Reshaping an antibody against a phosphotransferase IIB component

The starting design is an antibody Fv that sits against the helices and loops of a putative cellobiose-specific phosphotransferase enzyme IIB component. Everything said here about structure and binding comes from computed predictions, not measurements.

The target: MKKITLLCAAGMSTSMLVKAMQKAAADENFECEIAAFPTSEAKEKAAGSDVILLGPQVRFQKGKIAELLPGIPVEAIDMRMYGRMDGAGVLKFAREKMNA

The starting Fv: VH: QVQLVQSGAEVKKPGASVKVSCKASGYTITDYPMNWVRQAPGQGLEWMGLILQKYDITNYAQKLQGRVTMTTDTSTSTAYMELRSLRSDDTAVYYCARLEYFGKYDYWGQGTLVTVSS VL: DIQMTQSPSSLSASVGDRVTITCKASQNINDFLGWYQQKPGKAPKRLIYSASKLESGVPSRFSGSGSGTEFTLTISNLQPEDFATYYCQQTFIIPPTFGQGTKLEIK

Co-folded model of the target and the binder:
Amino acid sequence: MKKITLLCAAGMSTSMLVKAMQKAAADENFECEIAAFPTSEAKEKAAGSDVILLGPQVRFQKGKIAELLPGIPVEAIDMRMYGRMDGAGVLKFAREKMNA
Amino acid sequence: QVQLVQSGAEVKKPGASVKVSCKASGYTITDYPMNWVRQAPGQGLEWMGLILQKYDITNYAQKLQGRVTMTTDTSTSTAYMELRSLRSDDTAVYYCARLEYFGKYDYWGQGTLVTVSS
Amino acid sequence: DIQMTQSPSSLSASVGDRVTITCKASQNINDFLGWYQQKPGKAPKRLIYSASKLESGVPSRFSGSGSGTEFTLTISNLQPEDFATYYCQQTFIIPPTFGQGTKLEIK
């Protein structure tokens, strides 16, 4: 079971993006856990993730998050994918980064 | 270029229904959320709901639950908003809008006046 | 639901003036706040997203500031084409509520 954690400022687009990613994962028969949390909860909630994705508004925190959770890939979500709630695109990005 | 073109003005009686169309060009309509916003004469903007059909997501304003249905038809690239059981305070200009909540551009239809009078 | 309260409801100003419109949220919305301009008979147009970021093509005399619960839209060097009604909208949670609007009239 793969774990994909989104870190963000808990915006409306993030909750719908999670729903969209979950539907895309189901359509692809990809077993995973997808959830979003505020960046302030990163150490506790993102522990054990296979990949951590950052919302565009918190992308500048990439280095800090990587220090808190060493060994886990930390990547920023493309602004256009985030803005249109591109669940399949973001899921593909997450899968590529967890396998790199 | 993205363009949203809405159906024409409508006059309805209380209790009837209205279905406003919004034809999209310049993008794939199911890949972006479509929002509906209305504005009563002389009043402010009121969000009605959104649809993101690719992921089977709809969200309606609570005051409209049970009276509104939003759909899309991918073959015609057209979004629809249907409002049922109309009453006089539903008189408004109805807009479709592609709003990216974190993103650069917003795109709006030209508006559709719906008048509800006895 | 998050209530968005704008002030003032209307104001009059002269060309060249600096005006400030405020928007208060009933709870913390971080910076998930947009500002829209609407001219009579036209659809709204977004000027500012993420509280302070200008849309492309929006004149630099428009600026936004704030985070949390209190936000401002400032128009410097007011021009005749700035006559419009202005709305804030929060996009932090569903439903993404609008403020009631501020009508800006040019003397």
């Amino acid at each position: 079971m793969k774990k994909i954690t989104l870190l963000c400022a808990a915006g409306m687009s993030t909750s719908m993006l999670v729903k969209a990613m979950q539907k895309a994962a189901a359509d692809e028969n990809f077993e995973c856990e997808i959830a979003a949390f505020p960046t302030s909860e990163a150490k506790e909630k993102a522990a054990g993730s296979d990949v951590i994705l950052l919302g565009p508004q918190v992308r500048f925190q990439k280095g800090k998050i990587a220090e808190l959770l060493p060994g886990i890939p930390v990547e920023a979500i493309d602004m256009r994918m985030y803005g249109r709630m591109d669940g399949a695109g973001v899921l593909k990005f997450a899968r590529e980064k967890m396998n790199a | 270029q993205v363009q949203l073109v809405q159906s024409g003005a409508e006059v309805k009686k209380p209790g009837a229904s209205v279905k406003v169309s919004c034809k999209a060009s310049g993008y794939t309509i199911t890949d972006y959320p479509m929002n509906w916003v209305r504005q009563a004469p002389g009043q402010g903007l009121e969000w009605m709901g959104l649809i993101l059909q690719k992921y089977d997501i709809t969200n309606y304003a609570q005051k409209l639950q049970g009276r509104v249905t939003m759909t899309t038809d991918t073959s015609t690239s057209t979004a629809y908003m249907e409002l049922r059981s109309l009453r006089s305070d539903d008189t408004a200009v109805y807009y479709c809008a592609r709003l990216e909540y974190f993103g650069k551009y917003d795109y709006w239809g030209q508006g559709t006046l719906v008048t509800v009078s006895s | 639901d998050i209530q968005m309260t704008q002030s003032p409801s209307s104001l009059s100003a002269s060309v060249g003036d600096r005006v400030t419109i405020t928007c208060k949220a009933s709870q913390n919305i971080n910076d998930f706040l947009g500002w829209y301009q609407q001219k009579p008979g036209k659809a709204p147009k977004r000027l500012i997203y993420s509280a302070s970021k200008l849309e492309s093509g929006v004149p630099s005399r428009f600026s936004g500031s704030g985070s949390g619960t209190e936000f401002t839209l400032t128009i410097s060097n007011l021009q005749p084409e700035d006559f419009a009604t202005y709305y804030c909208q929060q996009t932090f949670i569903i439903p993404p509520t609008f403020g009631q609007g501020t009508k800006l009239e040019i003397k």

Residues are numbered sequentially along each chain, and those without a VH or VL label belong to the target. VH Tyr55 lies against Ala20, Lys23 and Gly87 and hydrogen-bonds to the backbone of Gly87 and Ala88. VH Tyr32 and Pro33 rest on Arg84, while VH Phe102 reaches Pro56, Gln57, Met79 and Tyr82. The third VL loop gathers around Met12. Each variant is compared with the template, the best design so far.

The first variant combines VH Thr28Asn and VH Tyr101Leu, and predicted binding is essentially unchanged. Neither residue at VH 28 holds a steady contact. VH Leu101 meets Gly83 where the tyrosine met Met12, suggesting that the ring is dispensable. The starting design remains the template.

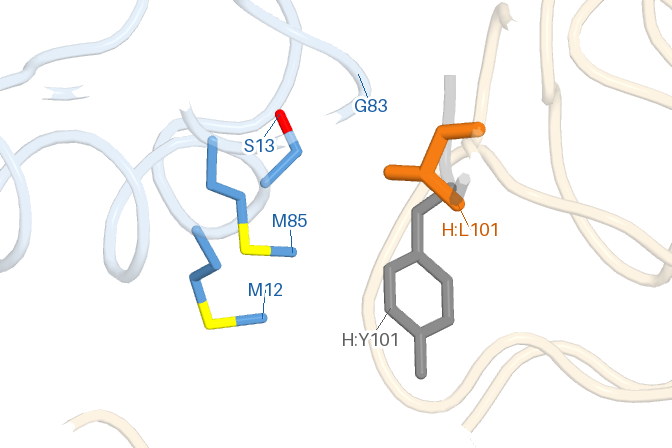
VH Tyr101Leu near Met12, Ser13, Gly83 and Met85, with the old side chain gray, the new one orange and the target's residues blue. Here and below, any dashes link polar atoms that lie close in one sampled model; some don't hold up in repeat predictions, and the text doesn't count them.

With VH Tyr101Arg and VL Ile93Ser, the Fv is predicted to bind better. The arginine also trades Met12 for Gly83, and the serine brushes Gly11 and Ser13 where isoleucine grazed Met12. VL Ile94 gains a backbone hydrogen bond to Ser13, and VH Leu50 reaches Met85. Leucine at VH 101 found Gly83 without benefit, so the gain may lie in this wider resettling. Both changes enter the template.

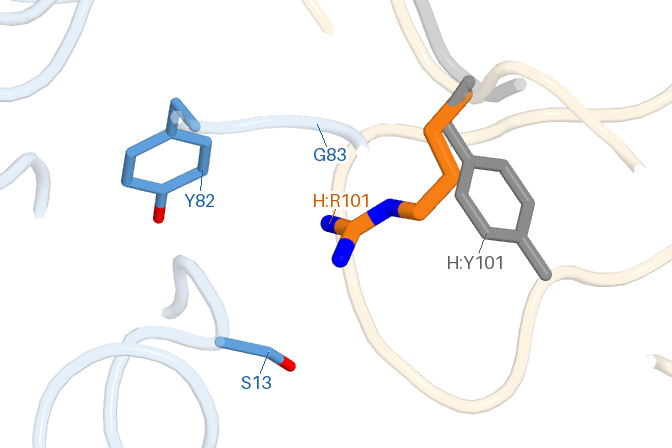
VH Tyr101Arg beside Ser13, Tyr82 and Gly83, with the old binder laid onto the new pose.

Pairing VH Glu100Val with VH Phe102Pro gives what is expected to be a much weaker binder. No reliable pose emerges. The glutamate only skimmed Arg84, but the phenylalanine lay against Met12, Met79, Tyr82 and Gly83. Proline has little reach and constrains the backbone, which makes it the likelier cause. The template stays.

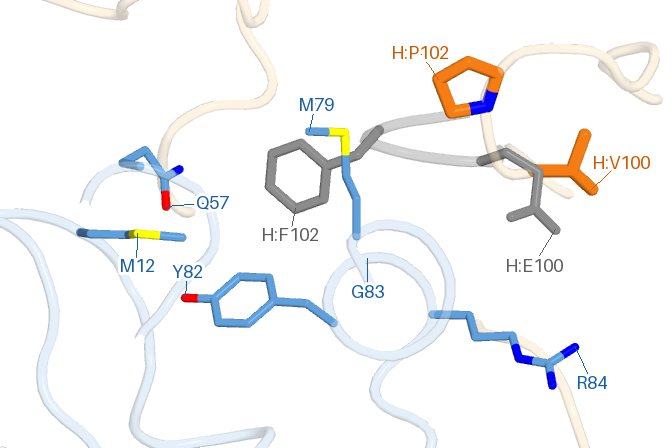
VH Phe102Pro and Glu100Val near Met12, Met79, Tyr82, Gly83 and Arg84, with the variant laid onto the earlier pose.

For VH Asp31Ser with VH Leu99Gln, the predicted effect is negative. Neither original residue had a steady contact. The serine now grazes Arg84 and the glutamine hydrogen-bonds to the Gly83 backbone, but VH Phe102 loses Met79 and Gly83, and VL Ile94 loses its bond to Ser13. The new bond apparently cannot pay for these losses, and neither change is kept.

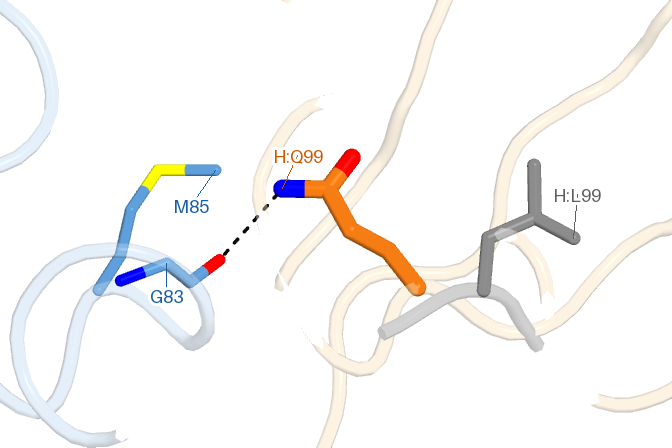
VH Leu99Gln with Gly83 and Met85.

VH Tyr55Arg plus VL Ser93Ala comes out far behind in the prediction. The model cannot place this variant with confidence, and it is dropped. The serine had only glancing contacts, whereas the tyrosine covered Ala20, Lys23, Asp86 and Gly87 and bonded to the target's backbone. A flexible, charged arginine is probably a poor substitute for a ring that both packs and hydrogen-bonds.

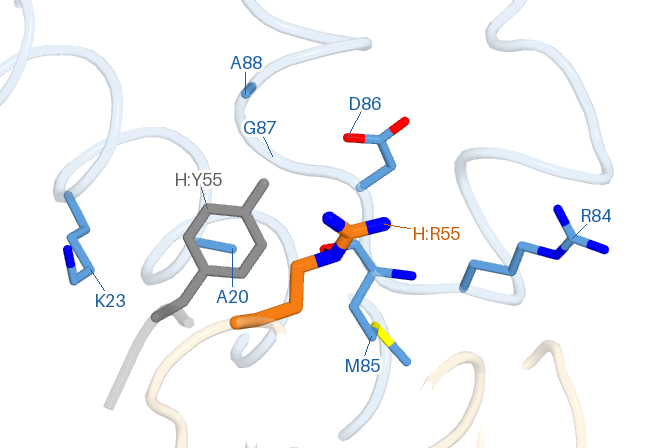
VH Tyr55Arg among Ala20, Lys23, Asp86, Gly87 and Ala88.

When VH Phe102Pro is joined by VL Ile94Leu, predicted binding is greatly reduced. Again there is no trustworthy pose. Besides removing the ring, this variant reshapes a side chain that sat against Ser13 and Met16, so two parts of the interface may suffer together. Both changes are discarded.

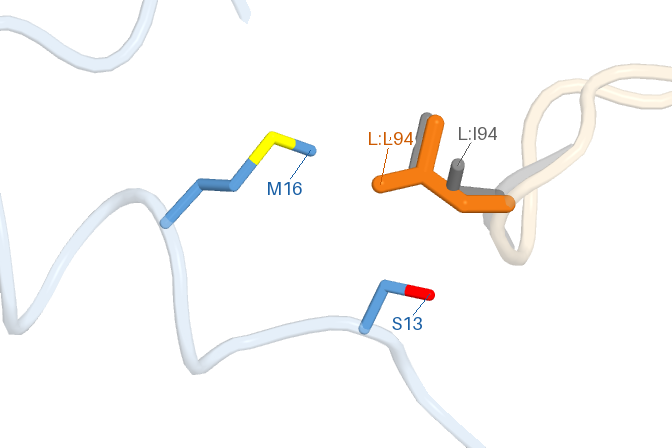
VL Ile94Leu by Ser13 and Met16, with the variant laid onto the earlier pose.

The variant with VH Asp56Gly and VH Phe102Trp is predicted to bind worse. Glycine gives up faint contacts with Lys19 and Lys23. Tryptophan keeps Met79, Tyr82 and Gly83 and exchanges Met12 for Pro56 and Gln57, while VH Leu50 slips off Met85. The larger ring may shift the fit, or glycine may loosen its loop. The template stands.

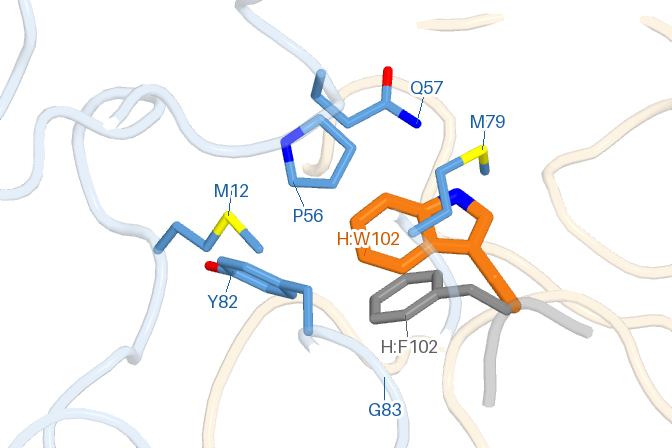
VH Phe102Trp among Met12, Pro56, Gln57, Met79, Tyr82 and Gly83.

Next come VH Lys54Arg and VH Gly103Met, and predicted binding is improved. The arginine brushes Ala88 as well as Lys23, which the lysine already grazed. Methionine packs against Arg80 where glycine had no steady contact, and VL Phe92 picks up Ala9. Covering the hydrocarbon stem of Arg80 could help, though neither change is tested alone. Both are carried forward.

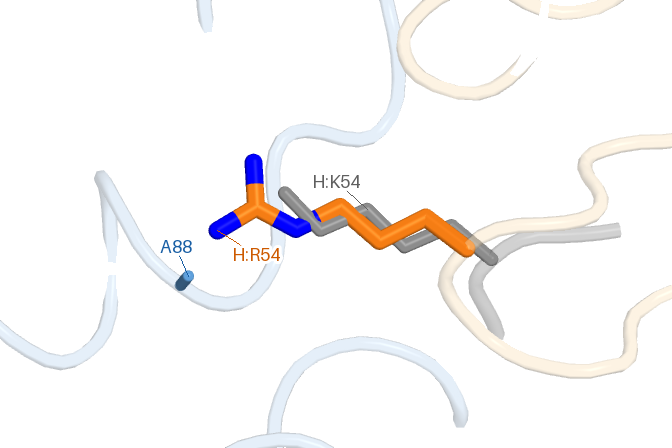
VH Lys54Arg beside Ala88.

VH Tyr32Asn together with VH Phe102Val comes out behind in the prediction. Asparagine scarcely reaches Arg84, on which the tyrosine rested, and valine keeps Met79 but loses Tyr82 and Gly83. Replacing both rings with short side chains likely leaves too much surface uncovered, and the variant is set aside.

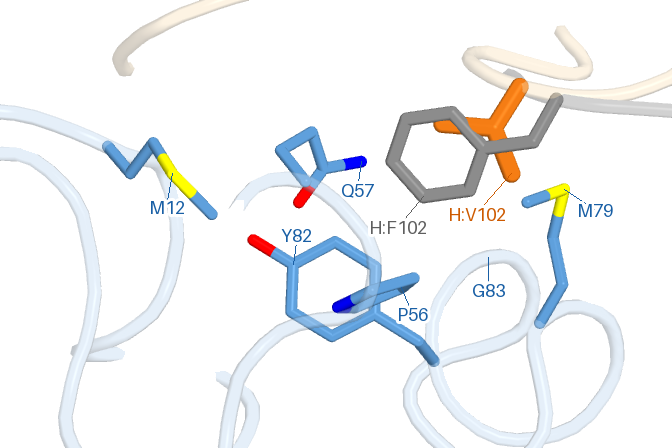
VH Phe102Val near Met79, Tyr82 and Gly83.

Making VH Ile57Gln and VH Arg101Ile yields what is expected to be a weaker binder. VH Ile57 spanned Met16, Lys19 and Ala20, whereas glutamine holds only Met16, with a hydrogen bond to its backbone. VH Ile101 hardly reaches Gly83, where arginine packed. Broad nonpolar contact seems to suit this helix better than a polar bond does. Neither change is retained.

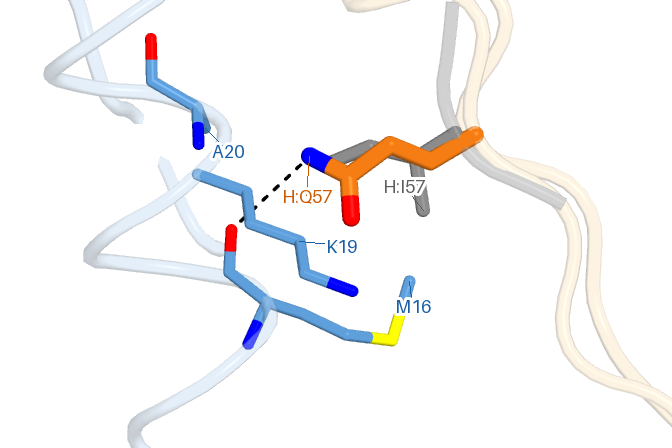
VH Ile57Gln against Met16, Lys19 and Ala20.

With VH Ile57Leu and VH Phe102Leu, the predicted effect is negative. VH Leu57 lets go of Met16, as does VL Ile94, and VH Leu102 swaps Gly83 for Pro56. A new salt bridge from VH Arg54 to Asp86 does not rescue the variant. Both changes preserve hydrophobicity, so shape appears to matter too. The template is unaltered.

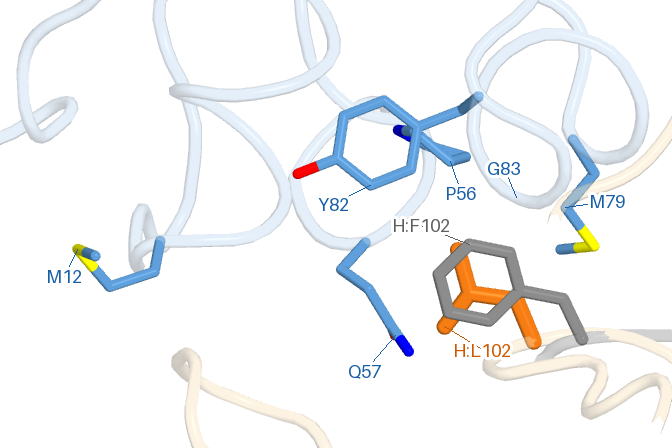
VH Phe102Leu near Pro56, Met79, Tyr82 and Gly83.

VH Tyr55Leu and VL Phe92Ile produce an Fv predicted to bind far worse. It has no dependable pose and is not kept. Leucine cannot supply the tyrosine hydroxyl, in a spot where the template hydrogen-bonds to Asp86 and the backbone of Gly87 and Ala88. The VL ring that lay on Ala9 and Met12 is also gone, so the cost may be shared.

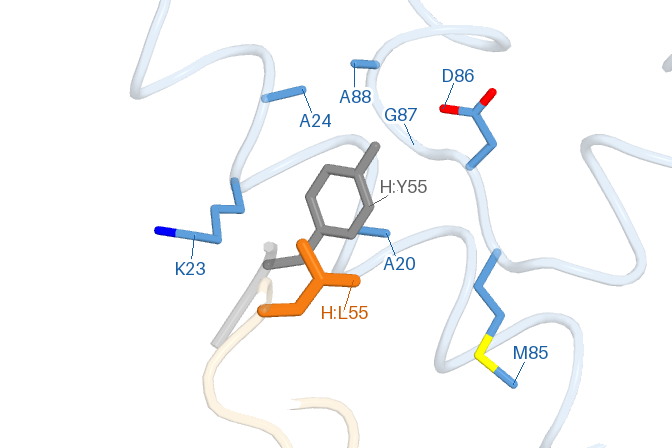
VH Tyr55Leu among Ala20, Lys23, Asp86, Gly87 and Ala88.

Introducing VH Leu50Trp and VH Asn59His leaves predicted binding sharply reduced. Tryptophan keeps Met85 and adds Met16, histidine meets Met16 just as asparagine did, and VH Pro33 loses Met85. These contacts do not explain so large a drop, though crowding by the bulkier rings is possible. The template stays.

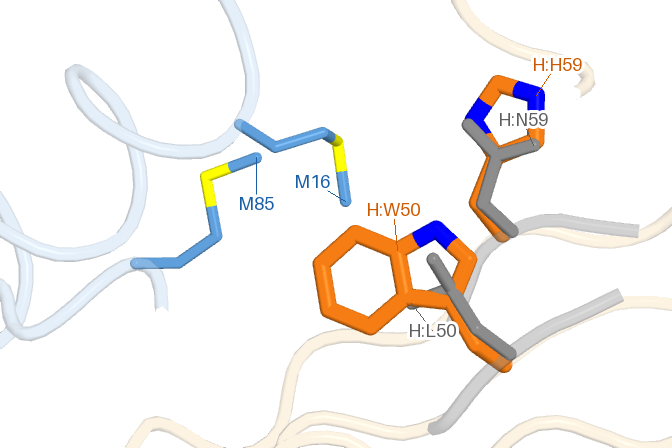
VH Leu50Trp and Asn59His beside Met16 and Met85.

The combination of VH Pro33Arg and VL Phe92Leu is predicted to bind worse. Arginine bonds to the Gly83 backbone but abandons the proline's packing on Arg84 and Met85, and VH Leu50 loses Met85 too. The VL leucine retains Met12 and trades Ala9 for Gly11. Uncovering Met85 is a plausible cost, and neither change goes forward.

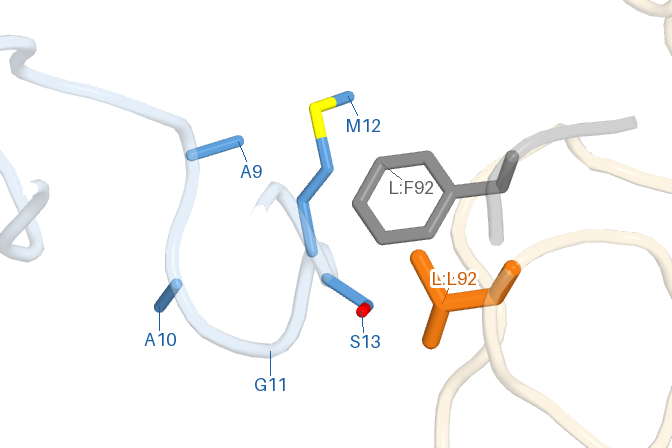
VL Phe92Leu by Ala9, Gly11 and Met12.

VL Asn30Gln with VL Glu55Ala comes out ahead in the prediction. The asparagine only grazed the target's Gln57, while the longer glutamine hydrogen-bonds to its backbone, and the only contact lost elsewhere is between VL Phe92 and Ala9. VL 55 has no steady contact in either form. The added reach is the visible explanation, although removing a charge might contribute. This becomes the template.

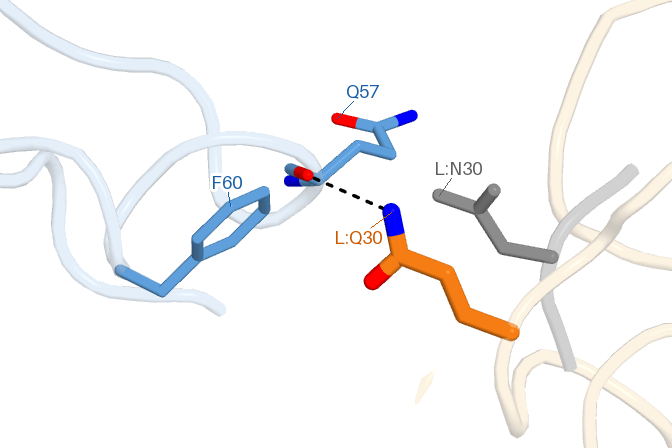
VL Asn30Gln next to the target's Gln57 and Phe60.

For VH Leu99Gln with VH Phe102Pro, predicted binding is reduced. The glutamine again bonds to the Gly83 backbone, but proline keeps only Gly83, giving up Met79 and Tyr82. VH Arg101 leaves Gly83 and comes close to Arg80, where the like charges probably repel. The variant is not adopted.

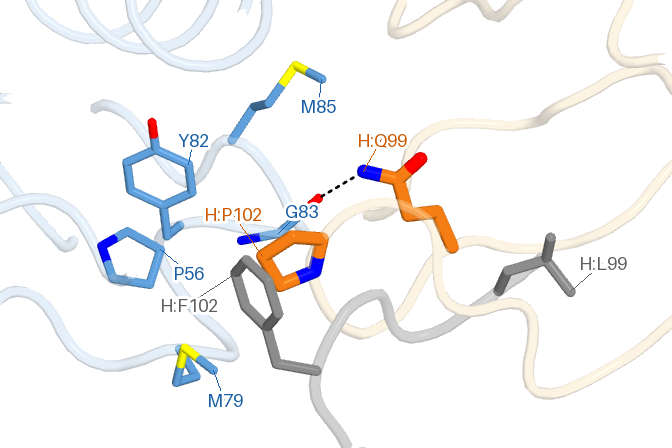
VH Phe102Pro and Leu99Gln near Met79, Tyr82, Gly83 and Met85, with the old binder laid onto the new pose.

On the current template, VH Phe102Pro with VL Ile94Leu is expected to be a far weaker binder. Proline makes no steady contact, and the leucine keeps Met16 but loses Ser13. VH Glu100 moves onto Gly83 and Arg84 as VH Arg101 leaves Gly83, suggesting a displaced loop. The template is retained.

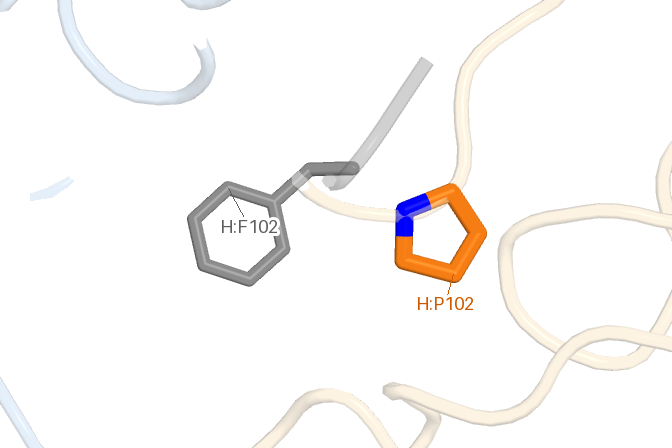
VH Phe102Pro, with the old binder laid onto the new pose and no target residue close enough to draw.

The best design carries VH Lys54Arg, Tyr101Arg and Gly103Met with VL Asn30Gln, Glu55Ala and Ile93Ser. It is predicted to bind far better than the starting Fv, with a confidently modelled interface.

Its sequence: VH: QVQLVQSGAEVKKPGASVKVSCKASGYTITDYPMNWVRQAPGQGLEWMGLILQRYDITNYAQKLQGRVTMTTDTSTSTAYMELRSLRSDDTAVYYCARLERFMKYDYWGQGTLVTVSS VL: DIQMTQSPSSLSASVGDRVTITCKASQNIQDFLGWYQQKPGKAPKRLIYSASKLASGVPSRFSGSGSGTEFTLTISNLQPEDFATYYCQQTFSIPPTFGQGTKLEIK

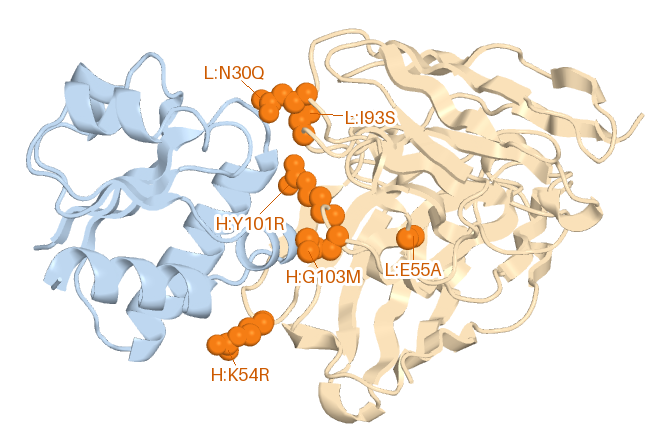
The final complex, with the target pale blue, the binder pale orange and the changed side chains as orange spheres.

Because changes came in pairs, preferences at single positions are inferences. The predictions favor keeping tyrosine at VH 55, to pack by Ala20 and Lys23 and bond to the backbone of Gly87 and Ala88, and phenylalanine at VH 102, against Met79, Tyr82 and Gly83. They favor isoleucines at VH 57 and VL 94 around Met16, and VH Tyr32, Pro33 and Leu50 over Arg84 and Met85. Around that core, they lean toward arginine at VH 101 beside Gly83, a small serine at VL 93, and a glutamine at VL 30 long enough to reach the backbone of the target's Gln57. VH Arg54 and Met103 accompany a predicted gain, though neither holds a firm contact in the final model. The predictions weigh against proline at VH 102, extra bulk at VH 50 and 59 together, and new hydrogen bonds bought at the expense of established packing.